# A nanobody against a bacterial G domain: what does each mutation change?

What is the target? It is a G domain-containing protein from a Bacillota bacterium, and the sequence may cover only one domain of it. G domains typically bind guanine nucleotides.

Target sequence: MDEIIAVVGNCAAGKTTLVKNLNDLGYNARNVPQEHSEVRRLWKYKRPTVLVMLTCTFETACKRRPSFAWSEKQLQIQQQRLKFAREECDLLIITDPLSIDEVTQTVVDFLEKRSRANEQTNHS

What is the binder? It is a nanobody, a single antibody domain that usually grips its target through three loops, CDR1, CDR2 and CDR3. Residues are numbered sequentially along each chain, not by an antibody scheme.

Starting binder sequence: QVQLQESGGGLVQPGGSLRLSCTASESILGIYAMGWYRQISGKERELVARIEIRSGETDYSDSVKGRFTITRDNTKNTVYLQMNSLKRGDTAVYYCNAPPKGTVIEYRIWGQGTQVTVSS

Predicted complex (target, then binder):
């Protein structure tokens, strides 16, 4: 596995579980806390080959973590910190309607497509 | 799915100018930002210029500031890169790019690329 996968997104979007699932499958994935950083492109420090962004609404975040006391304003701040990741990510997944297995499989399918494309020689 | 088509590449002498065009298959008003990247032979693809479609705000890599200008024409669904004072080091394949759209699963969108060669 030659890919270095950076995963970013707002709180409760599914980053920790996705990263665990990908690493259990033998990929090299890292959760980058871009949502907590004022560094515009924090994920670049790890020199990833792929940027994946997960996002969910405030309503879904509350449903997934009902004991977590955070506000809609906190989500807005996180989204401001994620502005460049949203623009530059290779794959964006809105996780509200998806199970973690569906999210994981989507990322795996994407990575396998990339791997096949990278193995092609001078064909265009 | 949005498709991007680049044009305007070619051969030009040092000091010369070219204008690249990137036309989207649908209205660019729904696209938050668009950008030009380039791939110099043997190197990774790098950002050259970006423009936020709604606001018109632009950003440039240091290597092209003052020489390149990114603009948009919403009526033609087109983003342009005006390249002036071209140098041999600007030789690259130039790619137009749009970010993923806000549906459930979206992939970053690239054009096929246009070759720019700066040579005497």
């Amino acid at each position: 596995m030659d890919e270095i996968i950076a995963v970013v997104g707002n709180c409760a979007a599914g980053k920790t579980t996705l990263v665990k699932n990908l690493n259990d499958l033998g990929y090299n994935a890292r959760n980058v806390p871009q949502e907590h950083s004022e560094v515009r492109r924090l994920w670049k420090y790890k020199r990833p080959t792929v940027l994946v962004m997960l996002t969910c609404t405030f309503e879904t975040a509350c449903k997934r973590r009902p004991s977590f006391a955070w506000s809609e304003k906190q989500l807005q701040i996180q989204q401001q910190r994620l502005k460049f990741a949203r623009e530059e990510c290779d794959l964006l997944i809105i996780t509200d309607p998806l199970s973690i297995d569906e999210v994981t499989q989507t990322v795996v399918d994407f990575l396998e497509k990339r791997s096949r494309a990278n193995e092609q020689t001078n064909h265009s | 799915q949005v498709q991007l088509q680049e044009s305007g590449g070619g051969l030009v002498q040092p000091g010369g100018s070219l204008r690249l065009s990137c036309t989207a298959s649908e209205s660019i008003l729904g696209i938050y930002a668009m950008g030009w990247y380039r791939q110099i032979s043997g190197k990774e693809r790098e950002l050259v210029a970006r423009i936020e479609i709604r606001s018109g705000e632009t950003d440039y890599s240091d290597s092209v500031k003052g020489r390149f200008t990114i603009t948009r024409d919403n009526t033609k669904n087109t983003v342009y890169l005006q390249m002036n004072s071209l140098k041999r080091g600007d030789t690259a394949v130039y790619y137009c790019n749009a970010p993923p759209k806000g549906t459930v699963i979206e992939y970053r969108i690239w054009g096929q690329g246009t070759q720019v060669t700066v040579s005497s």

Where does the starting design sit? Its CDR1 and CDR2 lie over a target helix that carries K83, F84 and E87. CDR3 runs along the neighbouring target strands, with L91, L92 and I94, and reaches the loop residues P97 and L98 and the helix residues T106 and F110. The site therefore mixes charged and greasy patches.

How firm is all this? Both the structures and the binding outcomes are computed; none has been measured. Each trial changes the current lead, which at first is the starting design.

## 1. E52->N

Binder residue E52, in CDR2, forms a salt bridge with target K83, although it also sits near the like-charged E87. What happens when asparagine, polar but uncharged, takes its place?

Predicted binding is greatly reduced, and the starting design remains the current lead. The model finds no dependable placement for the variant, so there are no new contacts to read. A likely reason is the loss of the negative charge that pairs with K83.

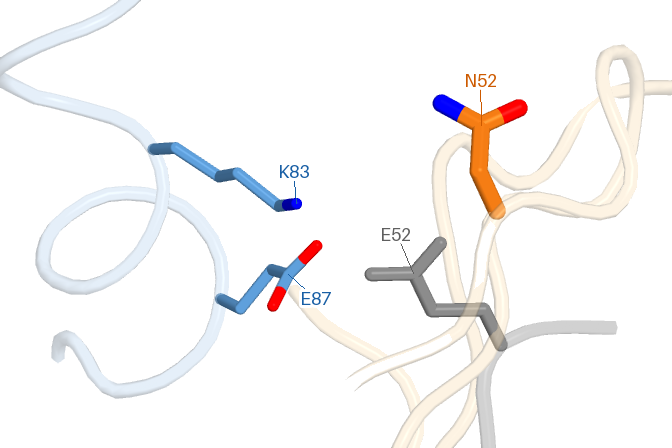
E52->N in close-up, with the old side chain gray, the new one orange and target residues K83 and E87 blue. Each close-up shows one of several predicted models, with close polar atoms joined by dashes; the text follows the consensus of the predictions, so the two can differ.

## 2. R50->D

R50, also in CDR2, lies against target F84 and makes a salt bridge with target E87. What if its positive charge becomes a negative one?

The mutation greatly reduces predicted binding, so the lead does not change. Again the binder has no reliably modelled position. Aspartate would bring a negative charge towards the negative E87, and that probably replaces attraction with repulsion.

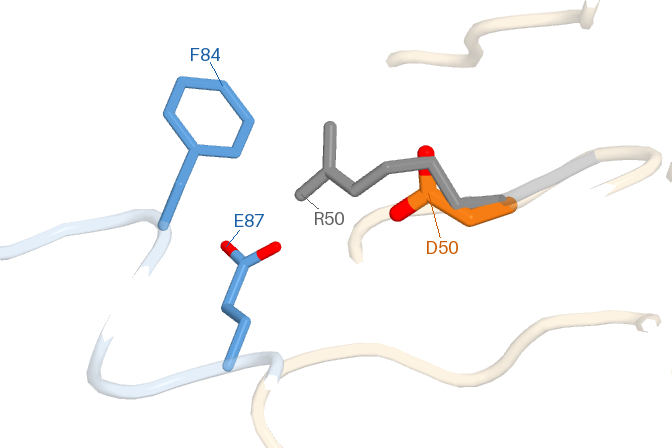
R50->D in close-up, the variant laid onto the earlier design's pose, with target residues F84 and E87.

## 3. Y107->H

In CDR3, Y107 rests on target L91 and F110, a greasy patch. Can histidine, a smaller and more polar ring, do the same job?

The computed answer is a large drop in binding, and the current lead stays in place. No trustworthy arrangement emerges for the variant. Histidine probably offers too little greasy surface to this patch.

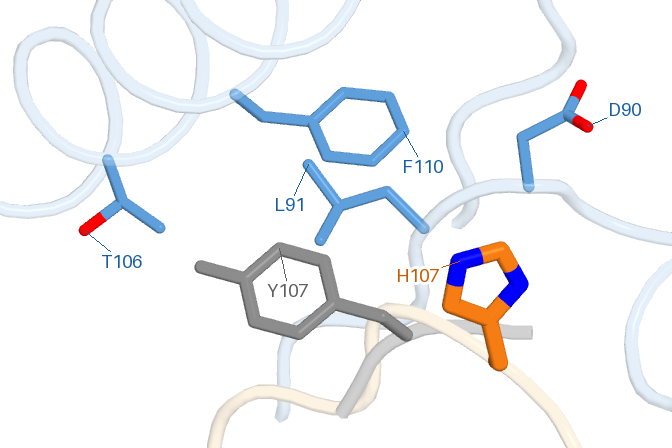
Y107->H in close-up, with target residues D90, L91, T106 and F110.

## 4. E106->D

E106 in CDR3 pairs with target L92 through a hydrogen bond between the two backbones. Does it matter if the side chain is shortened while its negative charge is kept?

Predicted binding is improved, and the design with E106->D becomes the current lead. D106 keeps the same backbone hydrogen bond to L92, with no new contact recorded. The contacts therefore don't explain the gain; the shorter side chain may simply fit better.

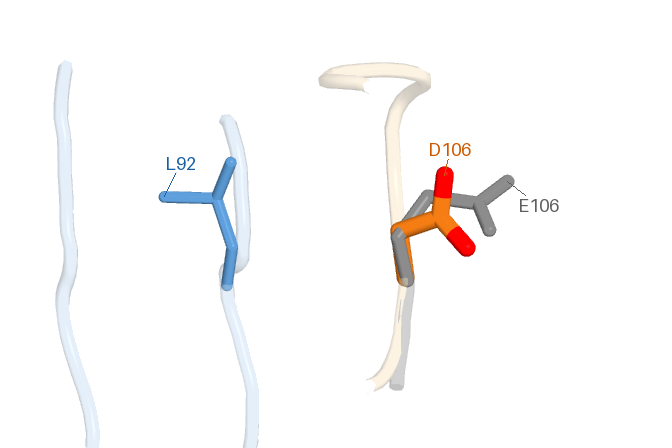
E106->D in close-up, with target residue L92.

## 5. T103->Y

T103, in the middle of CDR3, only grazes target I94. Could a large aromatic side chain make more of this position?

With tyrosine here, predicted binding is much reduced, and the lead carrying D106 is kept. The model cannot place this variant with confidence. Tyrosine is far bulkier than threonine, so crowding is a plausible cause, though no contact shows it directly.

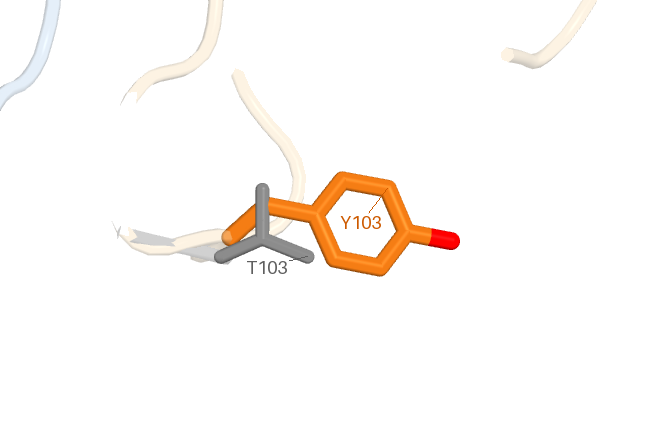
T103->Y in close-up, with no target residue close enough to be drawn.

## 6. V104->P

V104 in CDR3 shares a backbone-to-backbone hydrogen bond with target I94, and its side chain nestles against target P97 and L98. What does proline do here?

Predicted binding is again reduced by a wide margin, leaving the current lead as it was. The variant's pose is too uncertain to interpret. Proline is less able than valine to form backbone hydrogen bonds, which probably counts against it beside I94.

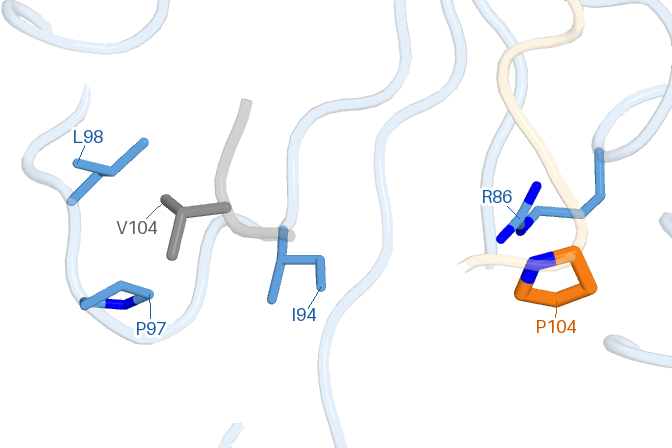
V104->P in close-up, the variant laid onto the earlier design's pose, with target residues R86, I94, P97 and L98.

## 7. Y107->W

This trial returns to Y107, which still covers target L91 and F110. If the smaller ring of histidine is one way to vary it, what about the larger, greasier ring of tryptophan?

It fares no better than histidine did: predicted binding is greatly reduced, and the lead is unchanged. There is no settled pose to examine. Being aromatic is evidently not enough for the model; tryptophan's extra size may be the difficulty.

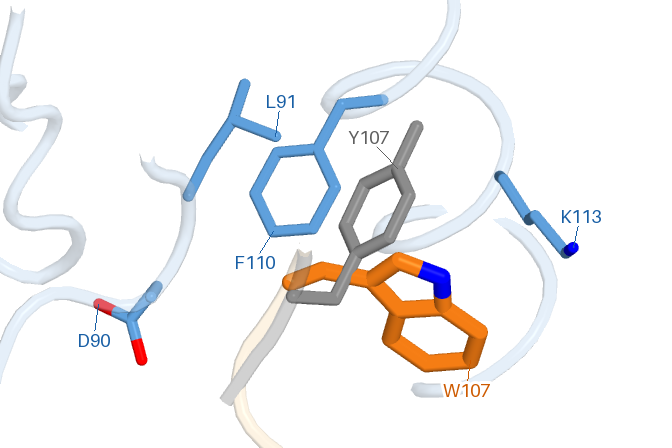
Y107->W in close-up, with target residues D90, L91, F110 and K113.

## 8. D106->I

D106, carried in the lead since trial 4, holds the backbone hydrogen bond to target L92. Would a greasy side chain suit this strand, whose exposed residues include L92 and I94?

Isoleucine greatly reduces predicted binding, so D106 stays. The interface can't be modelled confidently. Both acidic residues tried here give a usable pose and isoleucine does not, which suggests that a polar, charged side chain is preferred, though the listed backbone contact alone doesn't show why.

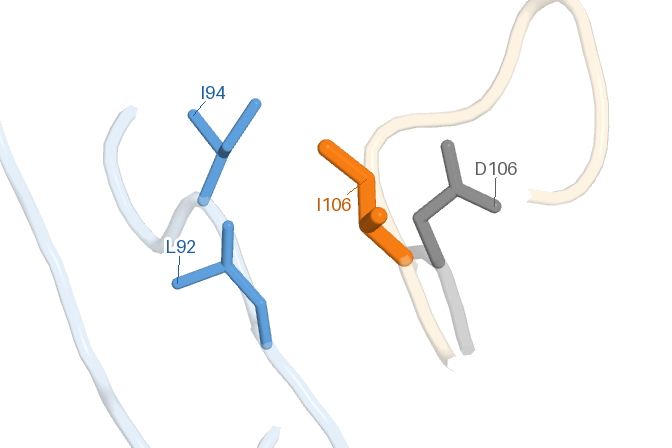
D106->I in close-up, with target residues L92 and I94.

## 9. R50->H

In the current lead, R50 still lies on target F84 and pairs with E87, while sitting near the like-charged K83. Is histidine, shorter and mostly uncharged at neutral pH, an adequate stand-in?

The prediction is a steep loss of binding, and the lead keeps R50. No firm placement results. Like aspartate before it, histidine lacks arginine's dependable positive charge, a likely handicap opposite E87.

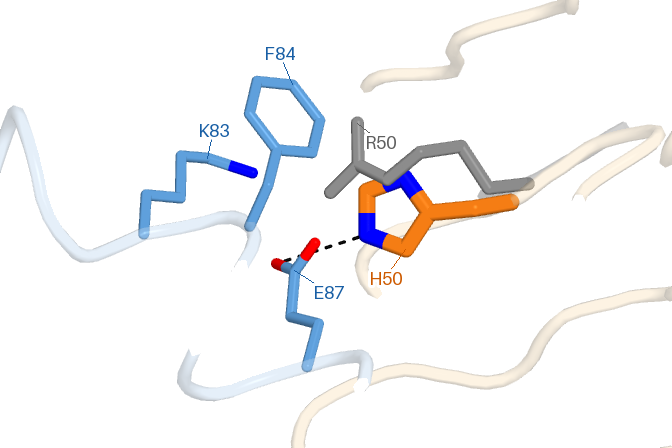
R50->H in close-up, with target residues K83, F84 and E87.

## 10. P100->L

P100 in CDR3 touches target C89 and L92, and its backbone makes a hydrogen bond to target R86. Can leucine, also greasy but more flexible, replace it?

Predicted binding is much reduced, and P100 remains in the lead. The variant has no well-defined pose. Since both residues are greasy, greasiness alone can't account for the loss; proline's rigidity may help to hold the loop in shape.

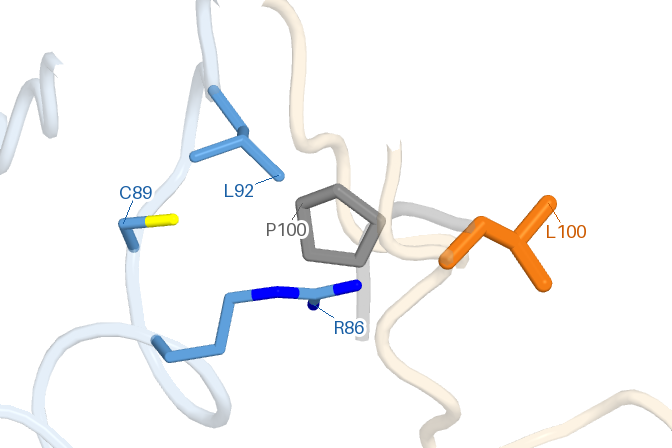
P100->L in close-up, the variant laid onto the earlier design's pose, with target residues R86, C89 and L92.

## 11. D59->E

D59, in CDR2, makes only slight contact with target F84. What does a longer side chain with the same negative charge achieve?

Predicted binding is improved, and the current lead now carries E59 along with D106. E59 forms a salt bridge with target R41. The extra length probably lets the acid reach a positive partner that aspartate did not engage.

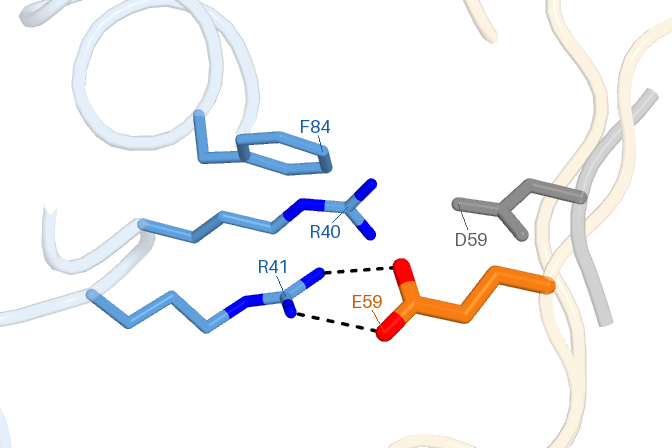
D59->E in close-up, with target residues R40, R41 and F84.

## 12. G102->D

G102 in CDR3 has no side chain to speak of and merely brushes target R86, L92 and I94. What does an acidic side chain bring to this spot?

The result is improved predicted binding, and D102 joins E59 and D106 in the current lead. D102 makes a salt bridge with target R86, and binder Y32 in CDR1 now rests against R86 as well. Opposite charges offer a simple likely reason.

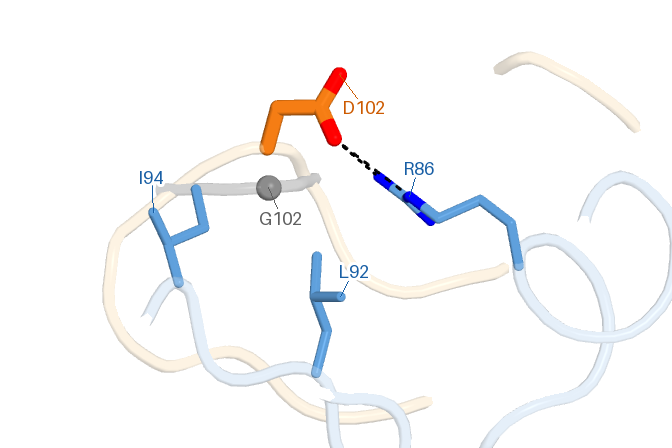
G102->D in close-up, with target residues R86, L92 and I94.

## 13. D102->S

D102 now holds target R86 through a salt bridge. Is a small polar side chain without charge sufficient?

Predicted binding is reduced, though less drastically than in many earlier trials, and D102 stays in the lead. S102 keeps a hydrogen bond to R86 but not the salt bridge. Elsewhere, binder R108 loses its salt bridge with target D90. The missing negative charge at 102 is a probable cause, with the change at R108 perhaps contributing.

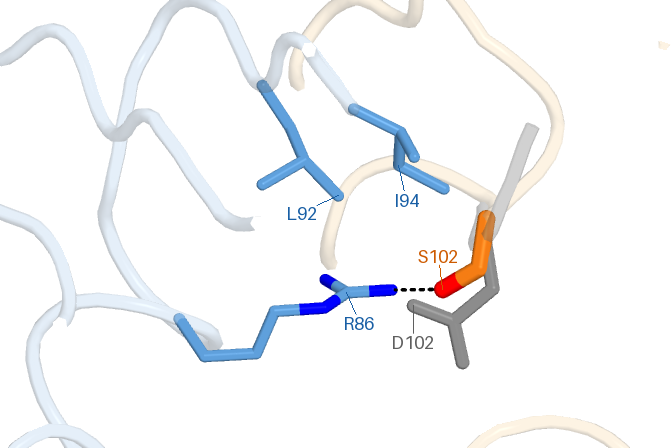
D102->S in close-up, with target residues R86, L92 and I94.

## 14. D102->I

What if position 102 gives up polarity altogether, swapping its salt bridge with target R86 for a greasy side chain near L92 and I94?

Predicted binding is greatly reduced, and the lead keeps D102. I102 only skims I94. The backbone hydrogen bond from P100 to R86 disappears, as does the salt bridge between R108 and target D90. Isoleucine can't pair with a positive charge, which likely explains part of the loss.

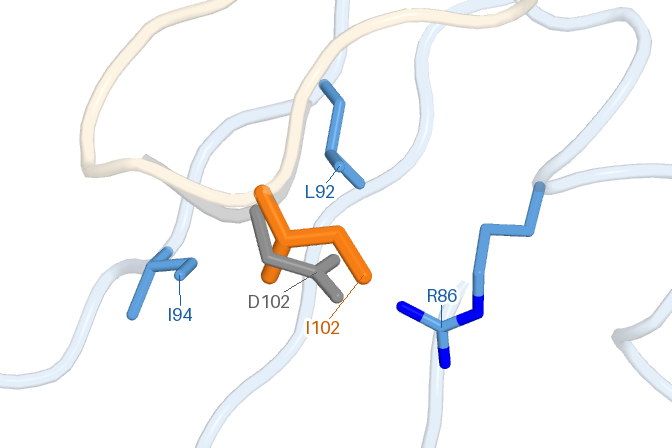
D102->I in close-up, with target residues R86, L92 and I94.

## 15. R50->K

R50 lies on target F84, pairs with E87 and has the like-charged R41 nearby. Does lysine, which keeps the positive charge in a different shape, serve as well?

Predicted binding is essentially unchanged, so the lead stays as it is, with R50. K50 forms salt bridges with both E87 and E88 but gives up the contact with F84, while binder E59 comes close to the like-charged E88. Retaining the positive charge probably matters most, with the other gains and losses roughly balancing.

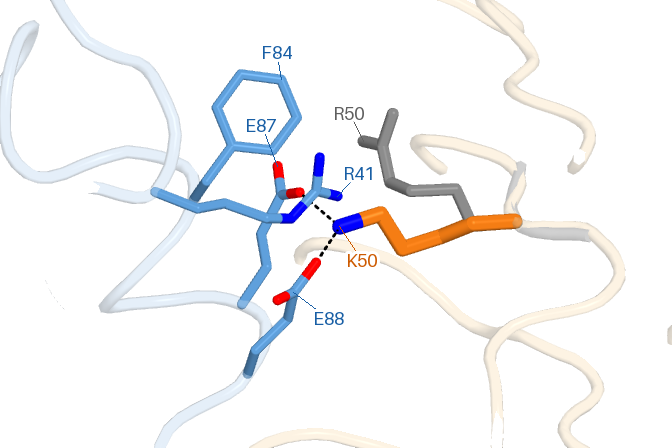
R50->K in close-up, with target residues R41, F84, E87 and E88.

## 16. P99->I

P99, next to P100 in CDR3, rests on target E87. Can isoleucine, greasy but not ring-shaped, fill in?

Predicted binding falls heavily, and P99 is retained. The model gives no credible pose. As at P100, a greasy replacement isn't enough, and the loss of proline's rigidity is a possible reason.

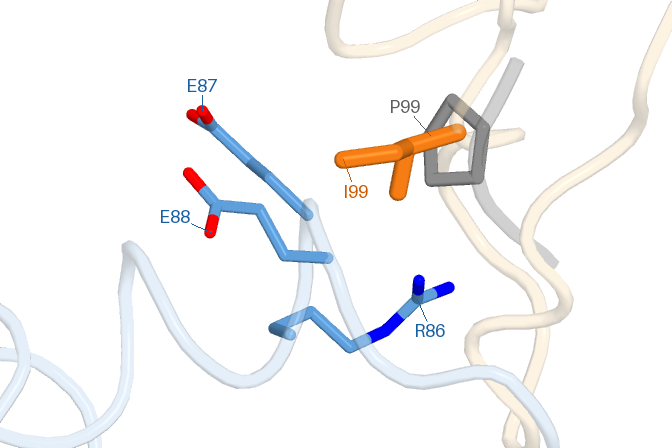
P99->I in close-up, the variant laid onto the earlier design's pose, with target residues R86, E87 and E88.

## 17. Y107->S

Y107 still covers target L91 and F110. What remains if the ring is removed entirely and only a small polar side chain is left?

Predicted binding is greatly reduced, and the lead holds. S107 has only faint contact with D90, L91 and F110. Serine is probably too small and polar to cover this greasy patch.

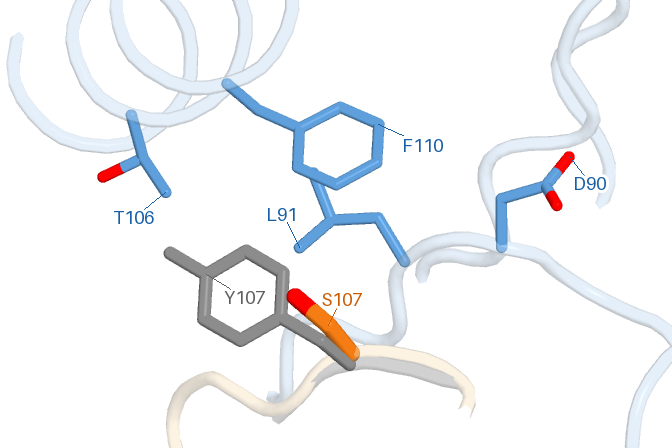
Y107->S in close-up, with target residues D90, L91, T106 and F110.

## Which design comes out best?

The best design is the lead from trial 12, which combines E106->D, D59->E and G102->D. Its predicted binding is far better than that of the starting design, and its interface is modelled with confidence.

Final binder sequence: QVQLQESGGGLVQPGGSLRLSCTASESILGIYAMGWYRQISGKERELVARIEIRSGETEYSDSVKGRFTITRDNTKNTVYLQMNSLKRGDTAVYYCNAPPKDTVIDYRIWGQGTQVTVSS

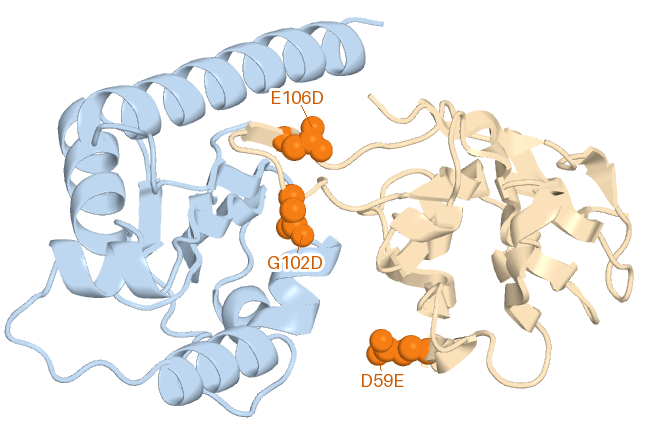
The whole final complex, target pale blue and binder pale orange, with the side chains that differ from the start shown as orange spheres.

## What does this target want from a binder?

The predictions favor charges that match the target's own. Position 50 needs a positive side chain facing E87: arginine and lysine come out level, while histidine and aspartate fail. Position 52 appears to need its negative charge near K83, though only asparagine was tried there. Glutamate at 59 is favored for reaching R41, and aspartate at 102 for pairing with R86, ahead of glycine, serine and isoleucine.

What about the rest of CDR3? Position 107 favors tyrosine over L91 and F110; histidine, tryptophan and serine all lose heavily. Position 106 favors aspartate over glutamate, for reasons the contacts don't reveal, and isoleucine is poor there. Prolines at 99 and 100 are worth keeping, each on the evidence of one replacement.

What should be avoided? The predictions count against losing or reversing charge at the paired positions, bulky tyrosine at 103 and proline at 104, where the backbone bonds to I94. A33, I105 and R108 also touch the target, but no trial changes them, so their importance remains open.